# Reading a minibinder interface on a DUF3090 family protein

The target is a DUF3090 family protein from a Chloroflexota bacterium, and this sequence may be just one domain of it: MPTARNDLGVSTMLRAEAVGVPGKRRFRLVVEAERGSAEVWIEKEQLSALALSLKQAIDEMGDRRPSEEAAPPSASAREPRFDFKASSLGLSYDEAAGRFGIQAATPEDAEAKTATLVFWVTRDQAERMADEALEVVAAGRPFCPLCHGPMDPDGHLCPMSNGHGPIDEHL

The site combines a helical stretch from Lys44 to Met61, a neighbouring strand from Leu89 to Asp94, and loop residues Met1, Pro2 and Glu95.

The starting binder has 67 residues: QEFDINLRDYFAVIIPIYRSSDPDRTVVIFFRPRERFRRDRRDRTFLLILRIDRNGNIIRATRIELR

The two are predicted to dock like this:
């Protein structure tokens, strides 16, 4: 397992988010943990791959493992905040603690074969985030060819059934 | 190409999975077609799951279709 420059410890919150307008959305992980917080920007495909990898790992371990205790509590330190675009992601599983580690690396750190940070999540957090990520990617904010799909909370006045011919091929 | 995988046609994302007491590792590779201009509209997004021993040898490979 690659060494991480910053081990943020056990997470108290982990979300997968899409940010921006339809057609120009960016994706990120948002985490708050014992020793810091991070917004890790990744591509749509990376988010999908991470989510599916977590599900694969969770299925492989299933419920056969004994439950593990919650995280250790005592990491009161400065609270660094990270905000970067990751070029690589990795997973690890700490069998003794029963937690998954999510590693992310900037292009520079990835080239140096190190992770910029790692944070640790419980199985439940991992599964919930994986489901959220797949939903965010697949349902995506609506990208409706007929415009209605966008789910503008209500005003659905579709001025742009397209910026340009949309994918109305199915018609 | 190990399957009919042409890297020019796919986005590929590699996620290694390490286990603390296991010298072997699992690598999940996510493949999504870059564009549909190559063929009819069949999207072939899939996972390739590799089990790799400590010497780097692939000891198992599984393909899972996502569409």
């Amino acid at each position: 397992m690659p060494t991480a420059r910053n081990d943020l410890g056990v997470s108290t919150m982990l979300r997968a988010e899409a940010v921006g307008v339809p057609g120009k959305r960016r994706f990120r992980l948002v985490v708050e943990a014992e020793r810091g917080s991070a917004e890790v920007w990744i591509e749509k495909e990376q988010l999908s791959a991470l989510a599916l990898s977590l599900k694969q790992a969770i299925d492989e371990m299933g419920d056969r493992r004994p439950s593990e205790e919650a995280a250790p509590p005592s990491a009161s330190a400065r609270e660094p905040r990270f905000d970067f675009k990751a070029s690589s992601l990795g997973l690890s599983y700490d069998e003794a603690a029963g937690r998954f580690g999510i590693q992310a690396a900037t292009p520079e750190d990835a080239e140096a074969k190190t992770a910029t940070l790692v944070f640790w999540v419980t199985r439940d957090q991992a599964e919930r985030m994986a489901d959220e990520a797949l939903e965010v990617v697949a349902a995506g904010r609506p990208f409706c060819p007929l415009c209605h799909g966008p789910m503008d909370p209500d005003g659905h006045l579709c001025p742009m059934s397209n910026g340009h011919g949309p994918i109305d091929e199915h018609l | 190409q190990e399957f009919d995988i042409n890297l020019r046609d796919y986005f590929a994302v590699i996620i290694p999975i390490y286990r603390s007491s296991d010298p072997d590792r699992t690598v999940v590779i996510f493949f999504r077609p870059r564009e549909r201009f190559r063929r009819d509209r069949r999207d072939r997004t899939f996972l390739l799951i590799l089990r790799i021993d400590r010497n780097g040898n692939i000891i198992r490979a599984t393909r899972i279709e996502l569409r």

Its first strand pairs with the target's strand, while its sheet lies against the helical stretch. All structures and binding effects here come from computation, not experiment. Each candidate changes the binder and is compared with the running best, initially this starting design.

## Tryptophan in place of Tyr18, histidine in place of Arg32, alanine in place of Leu47

Tyr18, in the first strand, touches target Met1, Pro2 and Ser92. Arg32, in the second, forms a salt bridge with target Glu45, and Leu47, in the third, meets target Leu52.

On this prediction, the changes would weaken binding. The pose shifts, Trp18 misses Ser92, His32 loses the salt bridge, and Ala47 no longer reaches Leu52. Any of these could contribute.

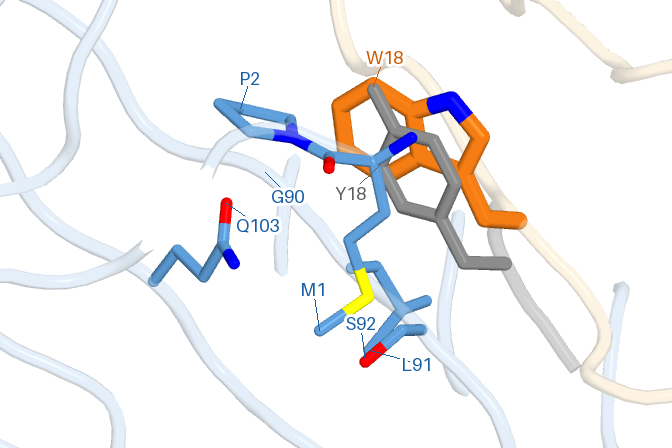
Tryptophan in place of Tyr18 near target Met1, Pro2 and Ser92, with the old side chain gray, the new one orange and target residues blue. The close-ups each come from a single predicted structure, whose polar contacts are dashed; the text goes by what most predictions agree on, which may be fewer bonds.

## Lysine in place of Pro16, methionine in place of Ser21, valine in place of Ile49

First-strand Pro16 rests on target Gly90 and hydrogen-bonds to target Leu91, backbone to backbone. Loop residue Ser21 hydrogen-bonds to target Glu95, and third-strand Ile49 touches target Gln56.

In this variant, the predicted bond with the target is far weaker than in the running best. No reliable pose emerges. Losing proline's rigidity might disturb the strand pairing, but the changes cannot be separated.

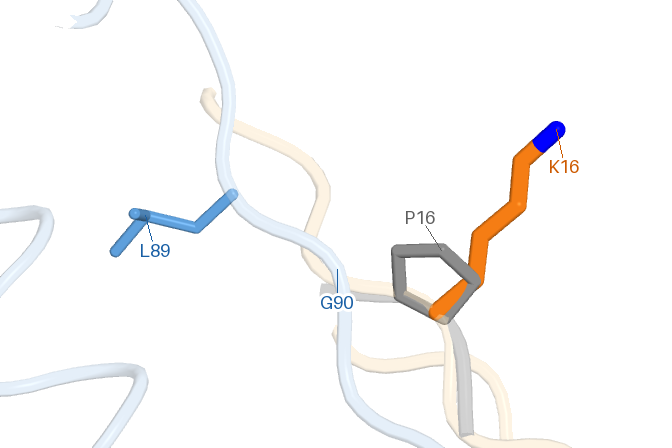
Lysine in place of Pro16, with target Leu89 and Gly90.

## Tyrosine in place of Phe30

Phe30, in the second strand, lies against the target's helical residues Glu45, Ser48, Ala49 and Leu52.

With tyrosine, the modelled binder appears to hold the target more tightly, and this becomes the running best. The ring keeps the same partners, while binder Ile15 gains target Leu89 and loses Leu50 and Gly90. A hydroxyl may suit this partly polar patch, though no new hydrogen bond appears to explain the gain.

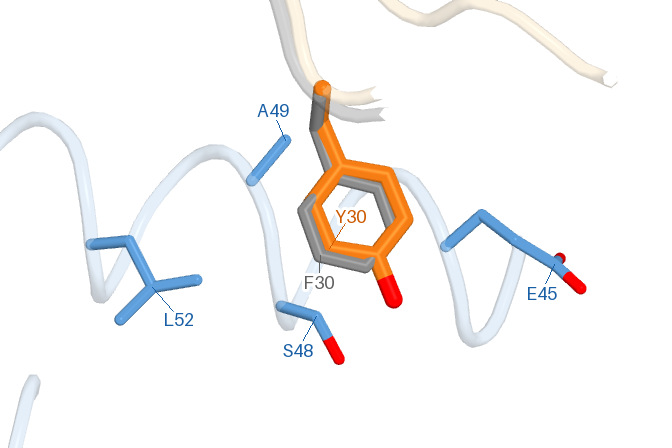
Tyrosine in place of Phe30, with target Glu45, Ser48, Ala49 and Leu52.

## Asparagine in place of Val13

Val13, in the first strand, nestles against target Glu45, Gln46 and Ala49.

The variant shows greatly reduced predicted binding, with no dependable pose. Valine favors strands and offers a compact nonpolar surface to Ala49. Asparagine does neither, which probably explains the loss.

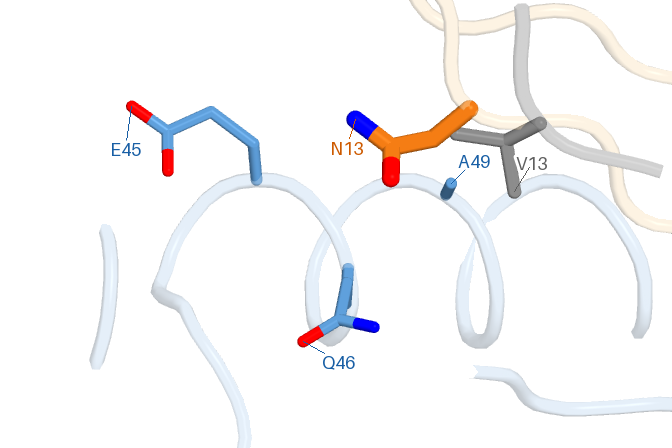
Asparagine in place of Val13, with target Glu45, Gln46 and Ala49.

## Histidine in place of Ile64

Ile64, in the fourth strand, only grazes target Gln56.

With the running best as the baseline, histidine leaves computed affinity about level and is not kept. It too just brushes Gln56, suggesting a peripheral position. A salt bridge from binder Arg51 to target Glu60 disappears without evident cost.

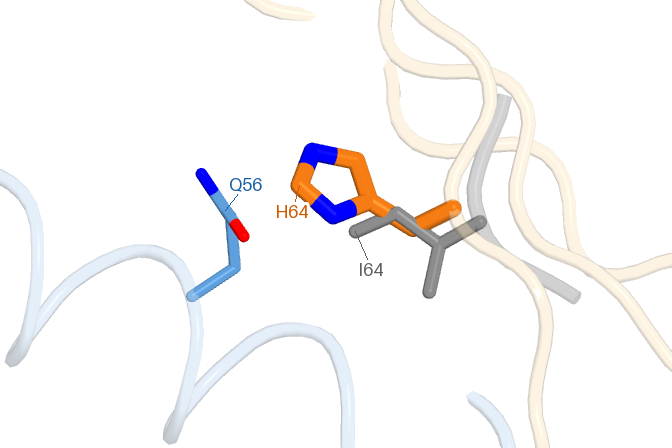
Histidine in place of Ile64, with target Gln56.

## Lysine in place of Ile17, histidine in place of Tyr30, proline in place of Ile64

First-strand Ile17 contacts target Ala57 and Leu91. Tyr30 covers the patch around target Ala49, and Ile64 skims target Gln56.

So, this variant versus the running best: the variant is predicted to bind more weakly. It adopts a different pose, in which none of the new residues holds a steady contact. A charge facing nonpolar residues, a smaller ring and a strand-disrupting proline are all plausible causes.

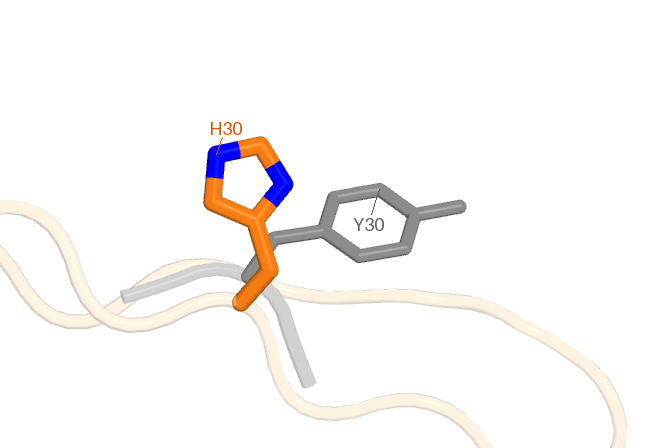
Histidine in place of Tyr30, with the old binder laid onto the new pose and no target residue close enough to draw.

## Asparagine in place of Pro16, phenylalanine in place of Tyr18, glutamate in place of Arg51

Pro16 and Tyr18 pair with the target's backbone, Pro16 at Leu91 and Tyr18 at Leu91 and Tyr93. Third-strand Arg51 forms a salt bridge with target Glu60.

The prediction is that these changes would make binding far weaker, and it yields no trustworthy pose. Glu51 could repel Glu60, or the other changes could unsettle the paired strand.

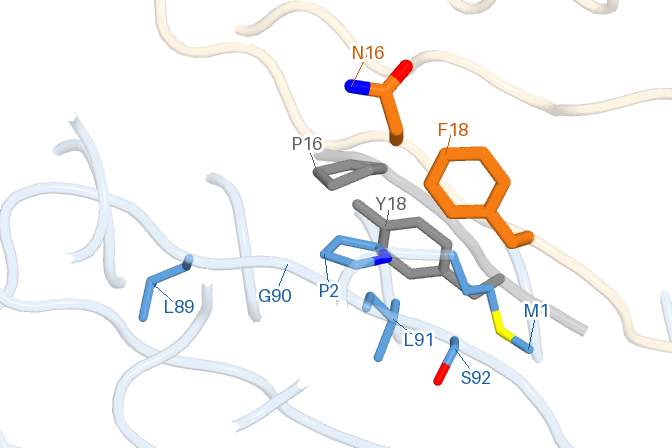
Phenylalanine in place of Tyr18 and asparagine in place of Pro16, with target Met1, Pro2 and Leu89 through Ser92.

## Tryptophan in place of Tyr30

Tyr30 spans target Glu45, Ser48, Ala49 and Leu52.

In the tryptophan variant, the computed bond with the target is much weaker. Trp30 loses Leu52, and binder Ile15 trades target Leu89 back for Leu50 and Gly90. The fused rings seem to fit this patch less well than the single ring of tyrosine or phenylalanine.

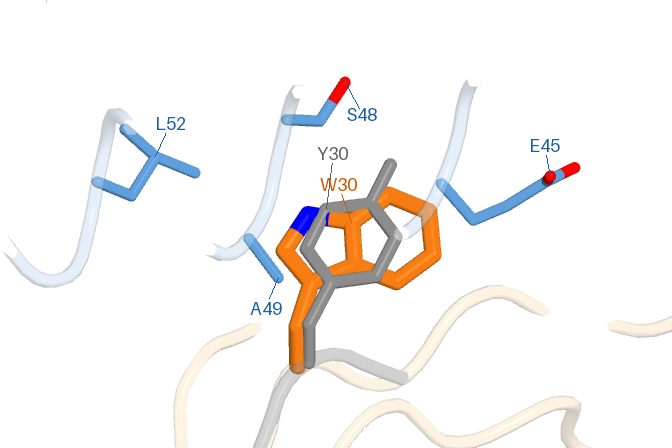
Tryptophan in place of Tyr30, with target Glu45, Ser48, Ala49 and Leu52.

## Glutamine in place of Ser21

Ser21, in the loop after the first strand, hydrogen-bonds to target Glu95.

With glutamine, the binder appears to bind about as tightly in the model, so serine stays. Gln21 touches Glu95 and bonds to it through its backbone. Binder Arg19 switches its salt bridge from target Glu60 to Glu95, and binder Arg51 lets go of Glu60. These polar links may be largely interchangeable.

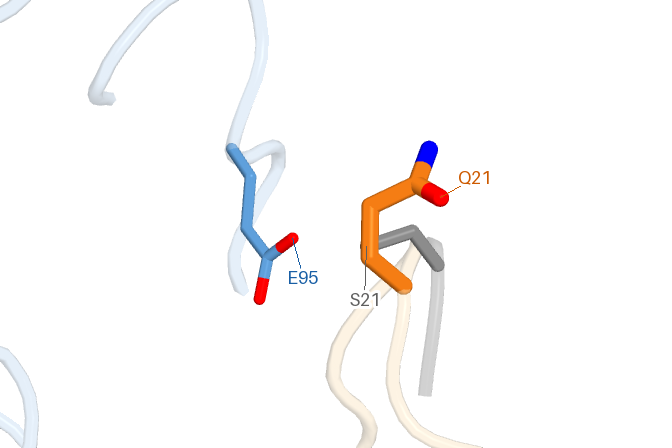
Glutamine in place of Ser21, with target Glu95.

## Tyrosine in place of Ile15

First-strand Ile15 sits between the target's helical Ala49 and Ser53 and its strand residues Leu89 and Leu91.

This candidate shows sharply reduced predicted binding and has no credible pose. Tyrosine is probably too bulky for the groove, where its hydroxyl could also be buried without a partner.

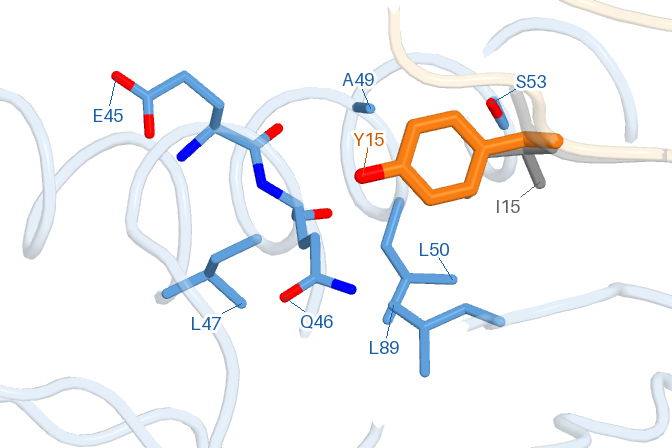
Tyrosine in place of Ile15, laid onto the earlier design's pose, with target residues including Ala49, Leu50, Ser53 and Leu89.

## Isoleucine in place of Phe11, glycine in place of Ser21, tyrosine in place of Arg38

In the running best, neither first-strand Phe11 nor loop residue Arg38 holds a steady target contact. Ser21 bonds to target Glu95.

Against that baseline, the changes raise predicted affinity, and all three carry forward. Ile11 packs against target Glu45, while Gly21 and Tyr38 make no lasting contact. Binder Arg19 bridges to Glu95, and the salt bridges to target Glu60 vanish. Much the same rearrangement accompanied Gln21 without benefit, so Ile11 is a tempting explanation, but nothing isolates it.

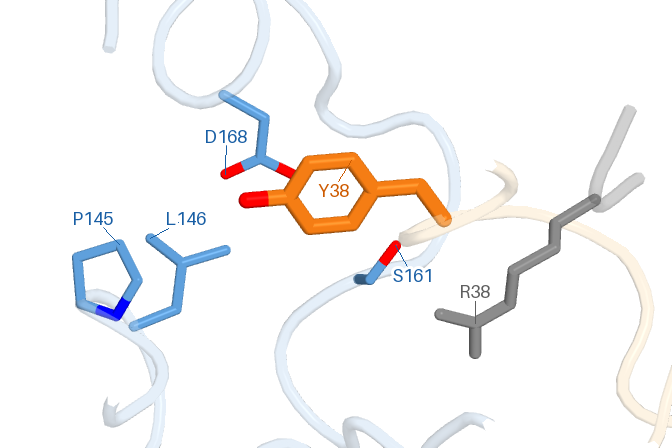
Tyrosine in place of Arg38, with the old binder laid onto the new pose and target Pro145, Leu146, Ser161 and Asp168.

## Methionine in place of Pro16, phenylalanine in place of Ile17, leucine in place of Phe37

Pro16 meets target Gly90 and Leu91, and Ile17 touches Leu91. Phe37, in a loop, has no regular target partner.

Set against the running best, the variant is expected to bind more weakly. Met16 keeps the backbone bond but loses Gly90. Phe17 reaches target Ala57, Leu91, Ser92, Tyr93 and Phe100, yet the pose shifts and binder Ile15 loses target Ser53 and Leu91. The extra packing may come at the groove's expense.

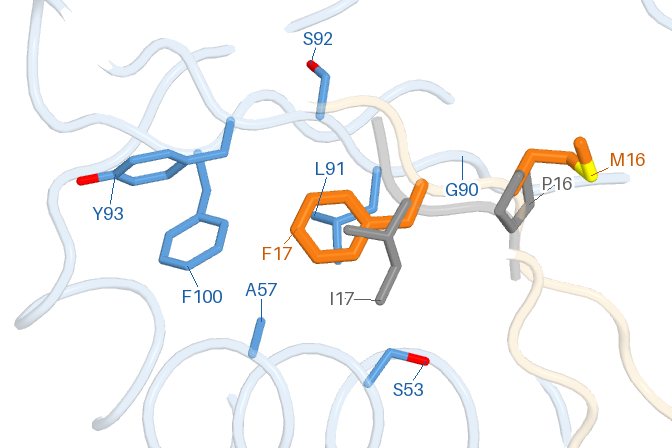
Phenylalanine in place of Ile17 and methionine in place of Pro16, with target residues including Ala57, Gly90, Leu91, Tyr93 and Phe100.

## Arginine in place of Thr62

Thr62, in the fourth strand, makes no steady target contact.

On this prediction, arginine would make little difference to binding, and it is not kept. It only grazes target Gln56, probably too lightly to matter. Elsewhere, binder Ile15 gains target Leu50 and binder Arg19 loses target Met61.

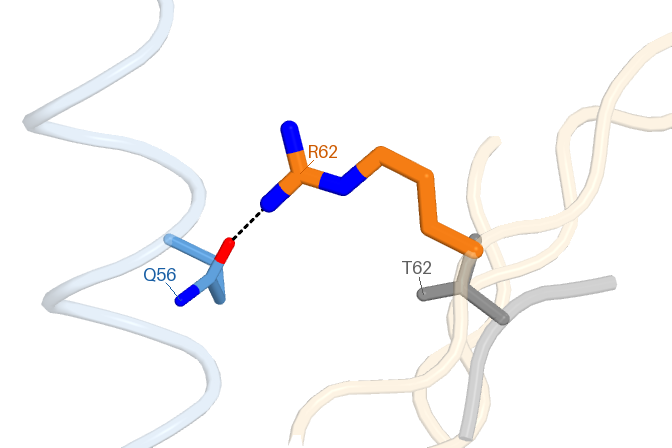
Arginine in place of Thr62, with target Gln56.

## Asparagine in place of Asp24, glutamate in place of Arg36, leucine in place of Ile59

Loop residues Asp24 and Arg36 and fourth-strand Ile59 all lack stable target contacts.

The variant's modelled bond with the target is about as strong as in the running best, which stays. The replacements also lack contacts, which likely explains the tolerance, although the pose shifts and binder Arg32 nears the like-charged target Arg141.

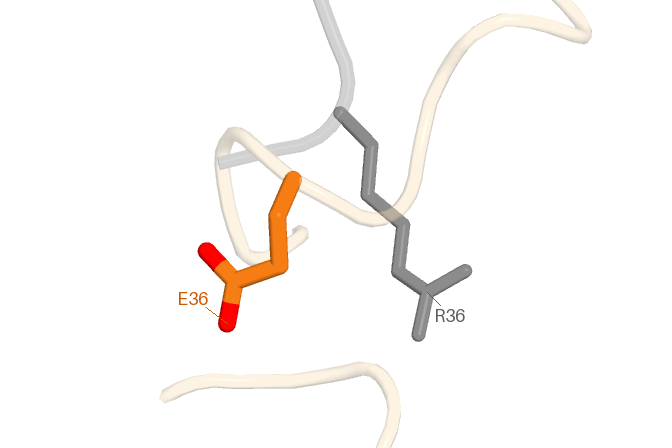
Glutamate in place of Arg36, with no target residue close enough to draw.

## Valine in place of Ile15, valine in place of Ile17, phenylalanine in place of Tyr30

Ile15 fills the target's groove by Leu89 and Leu91, Ile17 touches Leu91, and Tyr30 covers the patch from Glu45 to Leu52.

With these changes, the binder appears to bind far less tightly in the prediction. The pose shifts. Val17 and Phe30 keep their positions' partners, but Val15 loses both leucines and picks up target Gly90. An underfilled groove may compound the reversal of the earlier tyrosine gain.

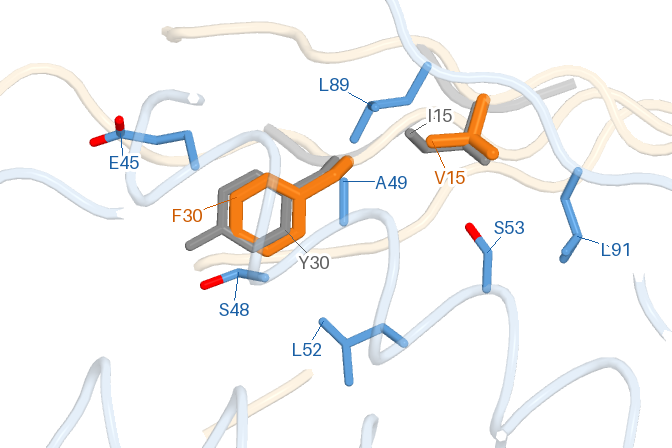
Valine in place of Ile15 and phenylalanine in place of Tyr30, with target residues including Ala49, Leu52, Ser53, Leu89 and Leu91.

## Alanine in place of Val28

Val28, in the second strand, presses against target Ser53.

The alanine variant shows reduced computed binding and is dropped. Ala28 scarcely reaches Ser53, the pose shifts, and binder Ile15 loses target Ser53 and Leu91. Valine's bulk probably helps seat the sheet on the helical face.

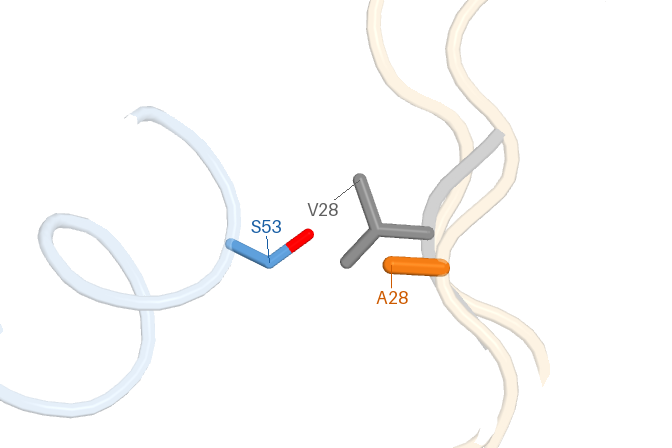
Alanine in place of Val28, with target Ser53.

## What this target wants from a binder

The overall best design carries Ile11, Gly21, Tyr30 and Tyr38. It has a confidently modelled interface and is predicted to bind far better than the start.

Its sequence is: QEFDINLRDYIAVIIPIYRSGDPDRTVVIYFRPRERFYRDRRDRTFLLILRIDRNGNIIRATRIELR

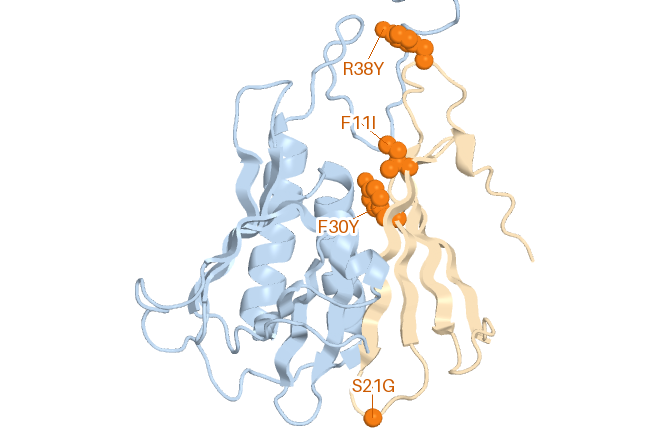
The final complex, with the target pale blue, the binder pale orange and side chains that differ from the start as orange spheres.

The predictions favor a binder strand whose Pro16, Tyr18 and following Ser20 make backbone hydrogen bonds with target Leu91 and Tyr93. Every candidate replacing Pro16 or Tyr18 fares worse, though always alongside other changes.

The clearest side-chain preferences concern fit. They favor compact, nonpolar Val13 against target Ala49, medium-sized Ile15 in the groove by target Leu89 and Leu91, Val28 against target Ser53, and tyrosine at position 30 over the helical patch. Binder Ile11 and Arg32 at target Glu45, Ile17 at Leu91, Arg19 at Glu95, Leu47 at Leu52 and Ile49 at Gln56 complete the interface, with their individual contributions untested.

The same predictions argue against asparagine at binder position 13, tyrosine at 15, alanine at 28 and tryptophan at 30. Positions 21, 62 and 64 look more forgiving, and salt bridges to target Glu60 appear dispensable.